User: The target is a transposase from Acinetobacter.

Target sequence: MYREKLNPHSLTAQKQRQAIQTWYEPALRVLNELLAEAQQNLRQRRYNEANAAVPRHKFKEQLQRRFRIQWALINDIEKSLLNADKIEMMGGYIKPKAGEQ

Starting binder: MSLLKQIEKESKKFIKKLEKLGFKASFKVNEEDGVITLFFWVEELPNEPFLVVAIKDKKVHVIGEKNVENGKKMDKEAKKFIKELEKIVKSN

Modelled complex:
């Protein structure tokens, strides 16, 4: 089935963005759980744990495994989080912004 | 010598030191959006890097590390390597 590309200001596009936004809290919770592990690894070796980040692929795999959602939706969630400035990316690694931890 | 070439040279020295300790290691450099990212693997665990370093805004950040069995000497060399990277970055 062909799906029409949406005008970013259309009502349908707004509803889709709103639906994606419902995933922010559970996705950030998963990311923060992975971040806590990375932080502990850095702490044990006396590095600055504030620098911790999570491999992007691990985050996406955990979303898929835990929520049984399709890869296309996972990619939309990740892109939406980035566009909303709730995560940052650095060399294939991601971390939540300070206010989202 | 460019910043990236200095970083690559120092990374190669680190790899050689690890080889003398019995760890067969490799690395990759990625440069994207003003961030230089270094990934280091050992041959025994090729699918996951044991050390990931990001260089951004004249700072060196260790953003990921995985314990390697019998890796205390490797960890000591990694900390020396990070200090050398910090010197290189401050000089540029």
């Amino acid at each position: 089935m062909y799906r029409e590309k949406l005008n970013p200001h259309s009502l349908t596009a707004q509803k889709q963005r709103q639906a994606i936004q419902t995933w922010y809290e559970p996705a950030l919770r998963v990311l923060n759980e992975l971040l806590a592990e990375a932080q502990q690894n850095l702490r044990q070796r006396r590095y600055n744990e504030a620098n911790a980040a999570v491999p992007r692929h691990k985050f996406k795999e955990q979303l898929q495994r835990r929520f049984r959602i399709q890869w296309a939706l996972i990619n939309d969630i990740e892109k939406s989080l980035l566009n909303a400035d709730k995560i940052e990316m650095m060399g294939g690694y991601i971390k939540p912004k300070a206010g989202e931890q | 010598m460019s910043l990236l070439k200095q970083i690559e040279k120092e990374s190669k020295k680190f790899i050689k030191k690890l080889e003398k300790l019995g760890f067969k290691a490799s690395f990759k450099v990625n440069e994207e959006d003003g961030v230089i990212t270094l990934f280091f693997w050992v041959e025994e665990l090729p699918n996951e890097p044991f050390l990931v370093v990001a260089i951004k805004d004249k700072k060196v950040h260790v953003i990921g590390e995985k314990n390697v069995e019998n890796g205390k000497k490797m960890d000591k060399e990694a900390k020396k390597f990070i200090k050398e990277l910090e010197k290189i970055v401050k000089s540029n």

Advisor: Every structure and outcome here reflects a computed view of the interface, not a laboratory measurement.

User: If phenylalanine 39 to tyrosine and glycine 64 to isoleucine go into the binder, is the complex more or less stable?

Advisor: About equally stable, by prediction. Either ring at position 39 rests on the target's Tyr93. Ile64 reaches Tyr93 too, whereas glycine only grazes target Leu42. The binder gains contacts with target Glu88 and Met90 but loses its backbone hydrogen bond to Ala53, so the changes may cancel. The start remains the running best.

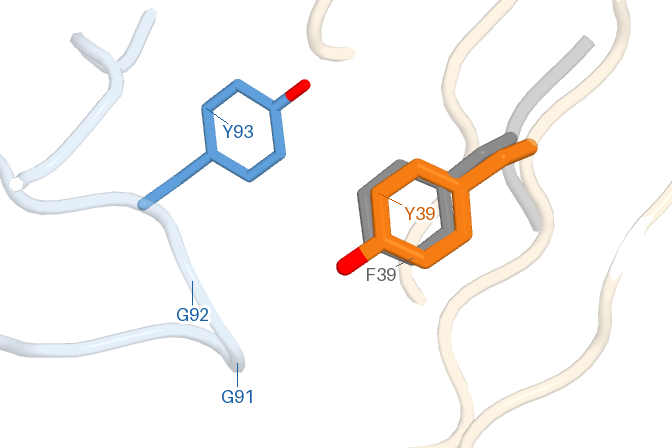
Phenylalanine 39 to tyrosine, with the old side chain gray, the new one orange, and target Gly91, Gly92 and Tyr93 blue. Dashes in these pictures mark polar contacts in a single prediction; the description keeps to bonds found in a majority of the models.

User: With isoleucine 63 to glutamate and lysine 79 to methionine, does the binder become less sticky?

Advisor: Yes, it is predicted to be less sticky. In the running best, Ile63 pairs its backbone with target Ala53 and lies against Tyr93, while Lys79 contacts target Arg45 and Tyr47. The variant cannot be placed reliably. Burying a charge at position 63 may be costly, but neither mutation is isolated.

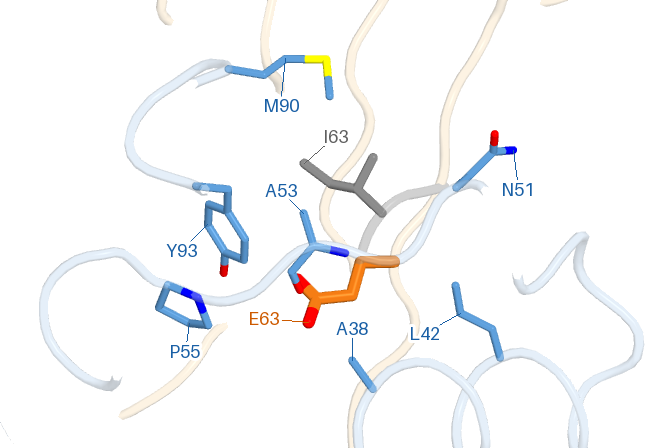
Isoleucine 63 to glutamate, laid onto the earlier pose near target Ala53, Met90 and Tyr93.

User: In which direction do aspartate 75 to alanine and alanine 78 to phenylalanine push binding?

Advisor: Downward, in the prediction, with no dependable pose. Both sit in the binder's second helix. Alanine cannot keep Asp75's salt bridge to target Arg45, and phenylalanine adds bulk where Ala78 just brushes target Tyr47. Either could be responsible.

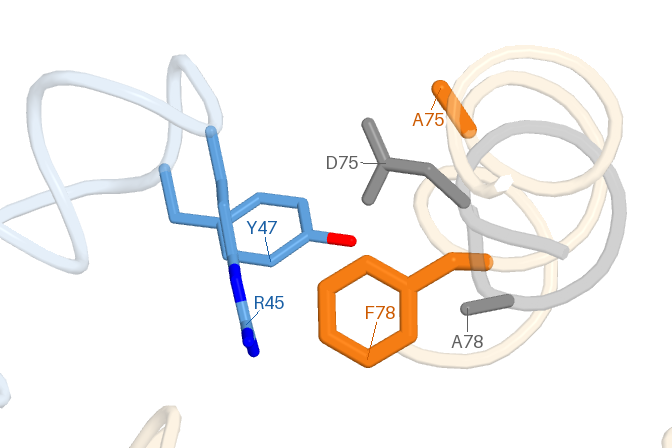
Aspartate 75 to alanine and alanine 78 to phenylalanine, beside target Arg45 and Tyr47.

User: Is valine 35 to methionine likely to strengthen binding?

Advisor: No, it is predicted to be neutral. Both side chains, on the binder's second strand, lean on target Met90, and the extra length seems to add little. Val35 stays.

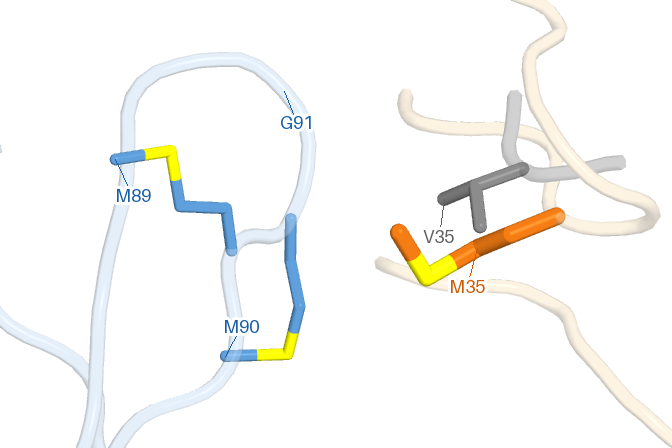
Valine 35 to methionine, near target Met89, Met90 and Gly91.

User: Up, down, or flat: binding after phenylalanine 39 to tyrosine and valine 62 to isoleucine?

Advisor: Down, as modelled, and the binder's placement becomes uncertain. Phe39 normally meets target Tyr93, and Val62 meets target Tyr47. Since Tyr39 is tolerated in the first design, crowding by Ile62 is a reasonable suspicion, though unproven.

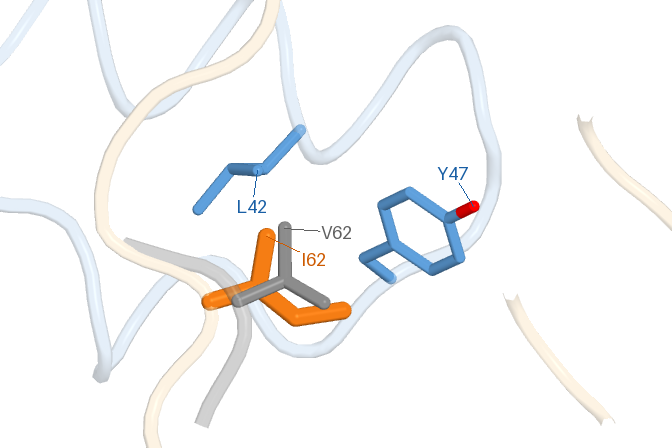
Valine 62 to isoleucine, near target Leu42 and Tyr47.

User: With glutamate 65 to alanine, is the complex more or less stable?

Advisor: Far more stable, by prediction, and this design becomes the running best. Glu65, on the binder's fourth strand, lies against target Arg45 and Tyr47 and forms a salt bridge with the arginine. Alanine touches both without the bridge. Binder Lys79 gains a hydrogen bond to the backbone of target Arg46, while His61 loses one to target Asn51. Fitting a long, charged side chain here probably costs more than its salt bridge repays.

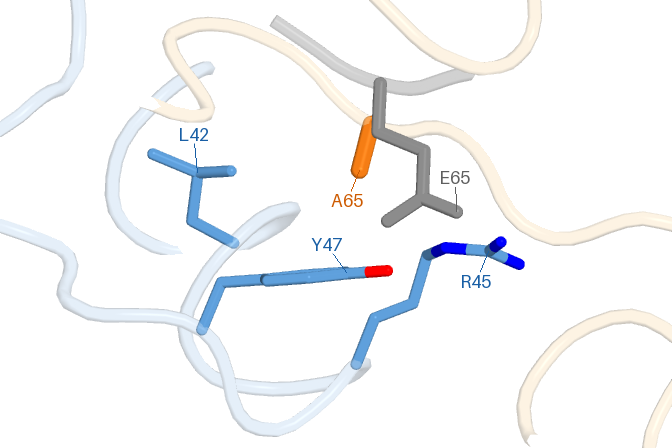
Glutamate 65 to alanine, among target Leu42, Arg45 and Tyr47.

User: Do asparagine 30 to lysine and threonine 37 to tyrosine make the binder less sticky?

Advisor: No, it is predicted to be stickier, and both mutations carry forward. Position 30 hardly reaches target Gly91 either way. Thr37 also only skims Gly91, but Tyr37 covers it and target Met90. Glycine leaves its backbone exposed, which may suit a flat ring, although the tyrosine is not tested alone. Binder Glu32 also gains a hydrogen bond to that backbone, and Glu48 settles on target Pro55.

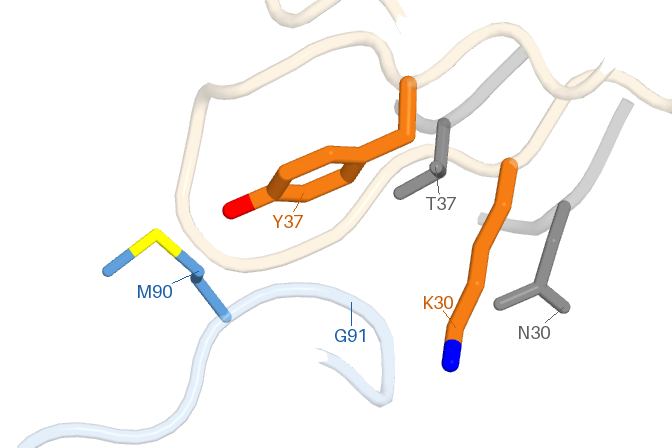
Threonine 37 to tyrosine and asparagine 30 to lysine, near target Met90 and Gly91.

User: Which way does phenylalanine 39 to alanine push binding?

Advisor: Downward, in the prediction. The ring sits on target Gly91 and Tyr93, whereas alanine makes no lasting contact. The binder also loses the contacts just gained by Glu32 and Glu48. This single mutation suggests that the ring helps seat the sheet on the target.

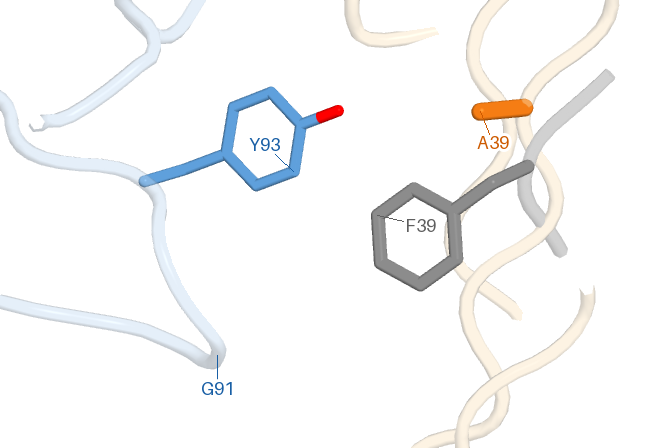
Phenylalanine 39 to alanine, beside target Gly91 and Tyr93.

User: Are isoleucine 63 to glycine and lysine 79 to tyrosine likely to strengthen binding?

Advisor: No, they are predicted to weaken it greatly, leaving no trustworthy pose. Glycine removes the side chain that meets target Asn51 and Tyr93, and its flexibility may loosen the backbone pairing with Ala53. Tyrosine replaces a lysine that bonds to the backbone of target Arg45 and Arg46. This design alone cannot separate the effects.

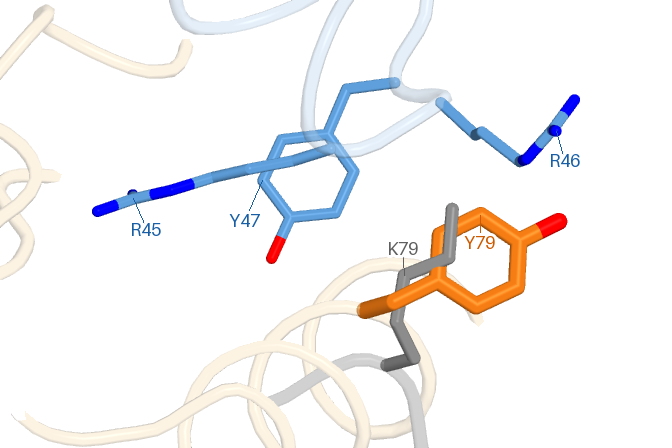
Lysine 79 to tyrosine, near target Arg45, Arg46 and Tyr47.

User: Up, down, or flat after glutamate 48 to leucine and histidine 61 to threonine?

Advisor: Predicted binding goes down. Glu48, in a binder loop, touches target Pro55 and forms a salt bridge with Lys58. Leucine keeps Pro55 and adds target His57 but gives up the bridge. Position 61 meets target Asn51 either way, so the lost charge pair is a plausible, unconfirmed cause.

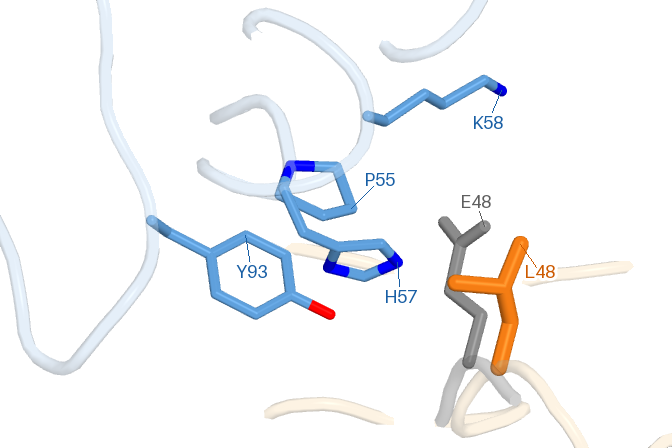
Glutamate 48 to leucine, near target Pro55, His57 and Lys58.

User: If histidine 61 to isoleucine and lysine 79 to tyrosine go in, is the complex more or less stable?

Advisor: More stable, as computed, making this the running best. Ile61 keeps the contact with target Asn51, and its branched shape suits a strand. Tyr79 still lies against target Tyr47 and trades lysine's bonds to Arg45 and Arg46 for a backbone hydrogen bond with Tyr47. Either mutation may help. Tyr79's presence here also points to Gly63 as the likelier problem in the earlier pairing.

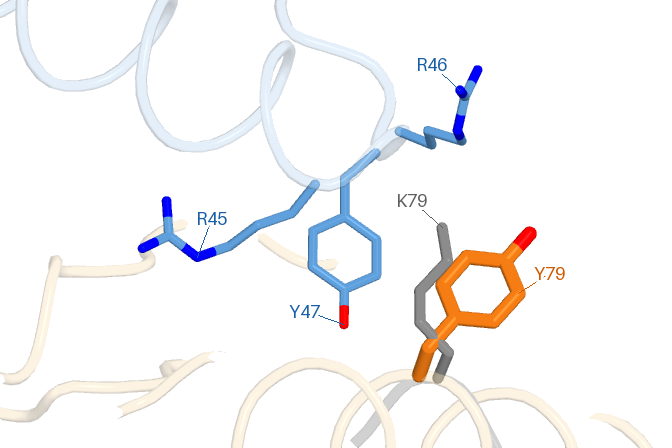
Lysine 79 to tyrosine, beside target Arg45, Arg46 and Tyr47.

User: With isoleucine 63 to arginine, does the binder become less sticky?

Advisor: Yes, far less sticky, by prediction. Arginine keeps the backbone bond to target Ala53 and even adds contacts with Asn51 and Met90. However, it leaves target Tyr93 and brings a positive charge near Lys95, while binder Ile82 loses target Tyr47. Repulsion and poorer nonpolar packing probably outweigh the additions.

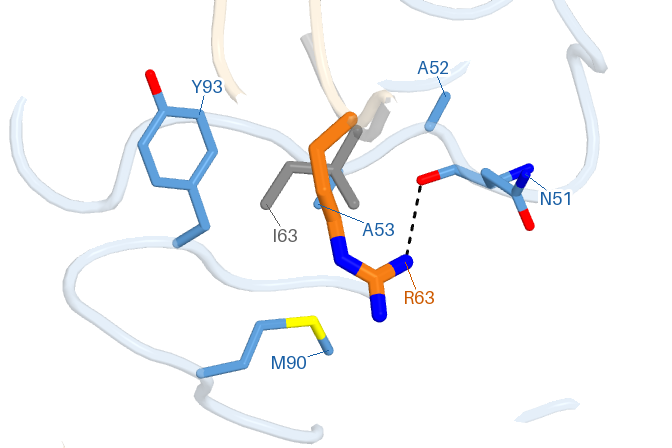
Isoleucine 63 to arginine, among target Asn51, Ala53, Met90 and Tyr93.

User: In which direction do aspartate 75 to glutamate and alanine 78 to leucine push binding?

Advisor: Downward, as modelled. Glu75 has the same charge as aspartate yet loses the salt bridge to target Arg45, and Leu78 only grazes Arg45 and Tyr47. Binder Asn67 also loses its hydrogen bond to Arg45, and Ile63 and Ile82 slip off their target tyrosines. Fit along this helix appears to matter as well as charge.

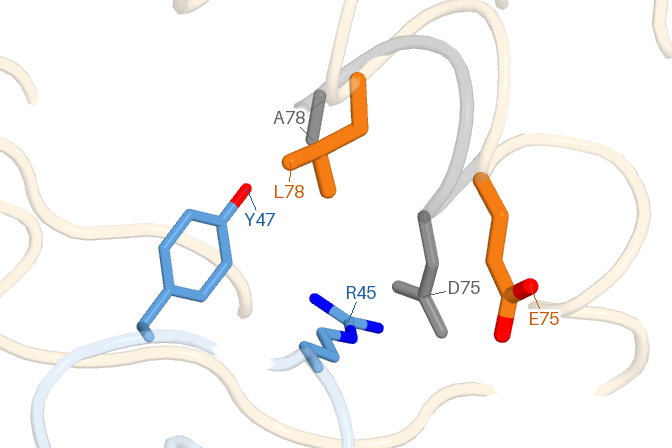
Aspartate 75 to glutamate and alanine 78 to leucine, near target Arg45 and Tyr47.

User: Are glutamate 48 to tyrosine and valine 62 to lysine likely to strengthen binding?

Advisor: No, predicted binding is much weaker, and the binder docks differently. Tyr48 lies on target Ala38 and Asn41 instead of Pro55 and Lys58. Lys62 gives up valine's contact with target Tyr47 and scarcely reaches Met90. Losing a salt bridge while charging a nonpolar contact may undo the original arrangement.

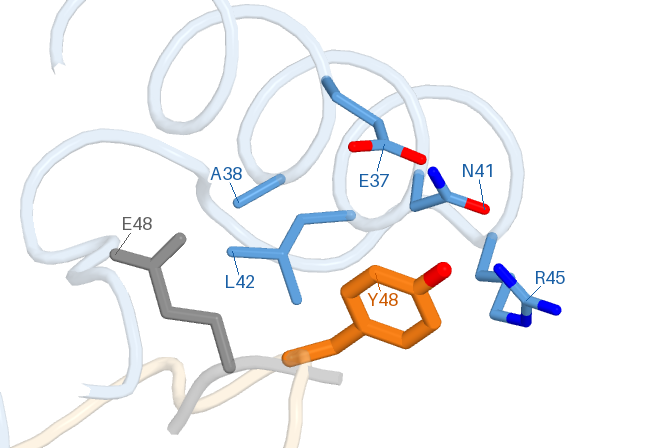
Glutamate 48 to tyrosine, with the old binder laid onto the new pose near target Ala38 and Asn41.

User: Up, down, or flat: binding after isoleucine 61 to methionine?

Advisor: Flat, in the prediction. Both residues rest against target Asn51, so branching seems unnecessary here. The running best keeps Ile61.

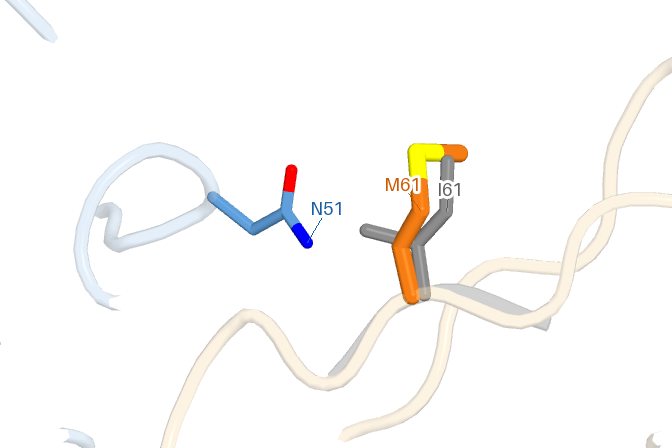
Isoleucine 61 to methionine, beside target Asn51.

User: With tyrosine 37 to lysine and aspartate 75 to leucine, is the complex more or less stable?

Advisor: Far less stable, by prediction, and no convincing pose emerges. The mutations remove both the ring over target Met90 and Gly91 and the salt bridge to target Arg45. Weakening two separate patches at once may explain the size of the drop.

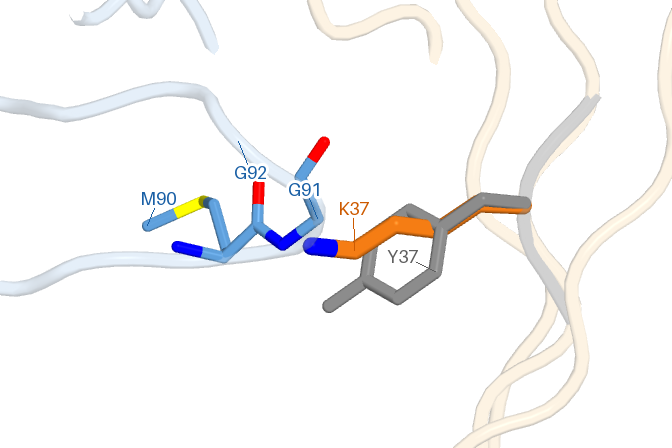
Tyrosine 37 to lysine, laid onto the earlier pose near target Met90, Gly91 and Gly92.

User: Do lysine 30 to serine and asparagine 67 to aspartate make the binder less sticky?

Advisor: No, it is expected to be about equally sticky. Ser30 loses only glancing contact with target Gly91 and Gly92. In a binder loop, Asp67 exchanges a hydrogen bond to target Arg45 for a salt bridge and also bonds to Gln44. The contacts do not explain why this brings no gain, and neither mutation is kept.

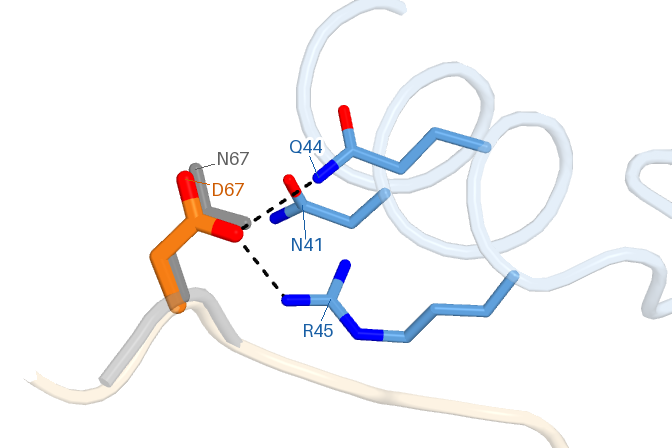
Asparagine 67 to aspartate, near target Asn41, Gln44 and Arg45.

User: Which way does alanine 65 to glycine push binding?

Advisor: Nowhere much; predicted binding stays put. The backbone hydrogen bond at this position shifts from target Asn41 to Arg45, and nearby bonds rearrange. This fits the idea that smallness is what matters here. Ala65 stays.

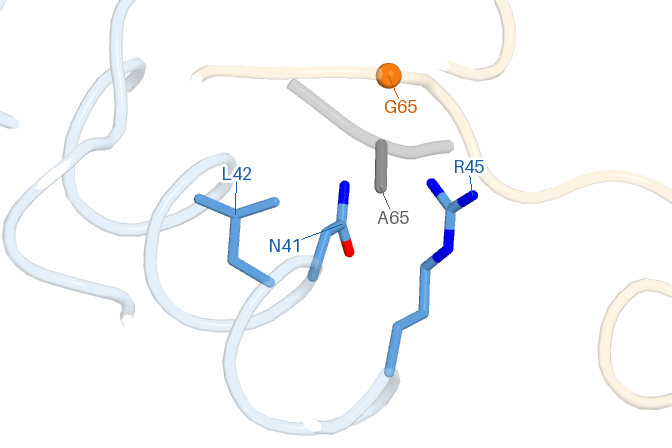
Alanine 65 to glycine, beside target Asn41, Leu42 and Arg45.

User: Is isoleucine 63 to methionine likely to strengthen binding?

Advisor: No, it is predicted to be neutral, so Ile63 stays. Methionine preserves the backbone bond to target Ala53 and the contact with Tyr93, and also reaches Met90. Unlike glutamate, glycine or arginine, it is both sizeable and nonpolar, which probably explains why it is tolerated.

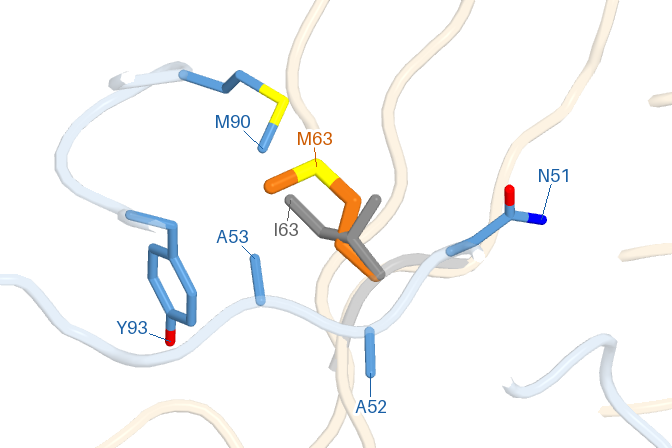
Isoleucine 63 to methionine, among target Ala53, Met90 and Tyr93.

User: Which design is best overall?

Advisor: It combines glutamate 65 to alanine, asparagine 30 to lysine, threonine 37 to tyrosine, histidine 61 to isoleucine and lysine 79 to tyrosine. Its interface is confidently modelled, and its predicted binding is far better than the start's.

Best binder: MSLLKQIEKESKKFIKKLEKLGFKASFKVKEEDGVIYLFFWVEELPNEPFLVVAIKDKKVIVIGAKNVENGKKMDKEAYKFIKELEKIVKSN

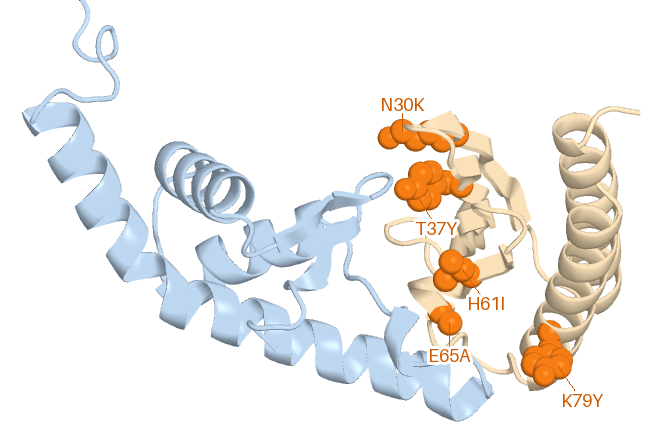
The whole final complex, with the target pale blue, the binder pale orange and the side chains that differ from the start as orange spheres.

User: What does this target want from a binder?

Advisor: The predictions favor aromatic rings at binder positions 37 and 39, covering target Met90, Gly91 and Tyr93. Along the fourth strand, they favor isoleucine or methionine at 61 and 63, backbone pairing between 63 and target Ala53, and valine at 62 against target Tyr47. The clearest single gain comes from a small residue at 65.

Around that core, they favor Tyr79 and Ile82 against target Tyr47, Asp75 paired with target Arg45, and Glu48 paired with target Lys58. The preferences at 37, 48, 62, 75 and 79 rest on paired mutations, and that at 82 on contacts alone, so they are less certain.

The predictions argue against glutamate at 65, losing the ring at 39, and arginine at 63. Paired mutations also caution against glutamate or glycine at 63, lysine at 62, and replacing Asp75 while enlarging Ala78. An extra salt bridge does not by itself improve predicted binding; the side chain apparently has to fit as well.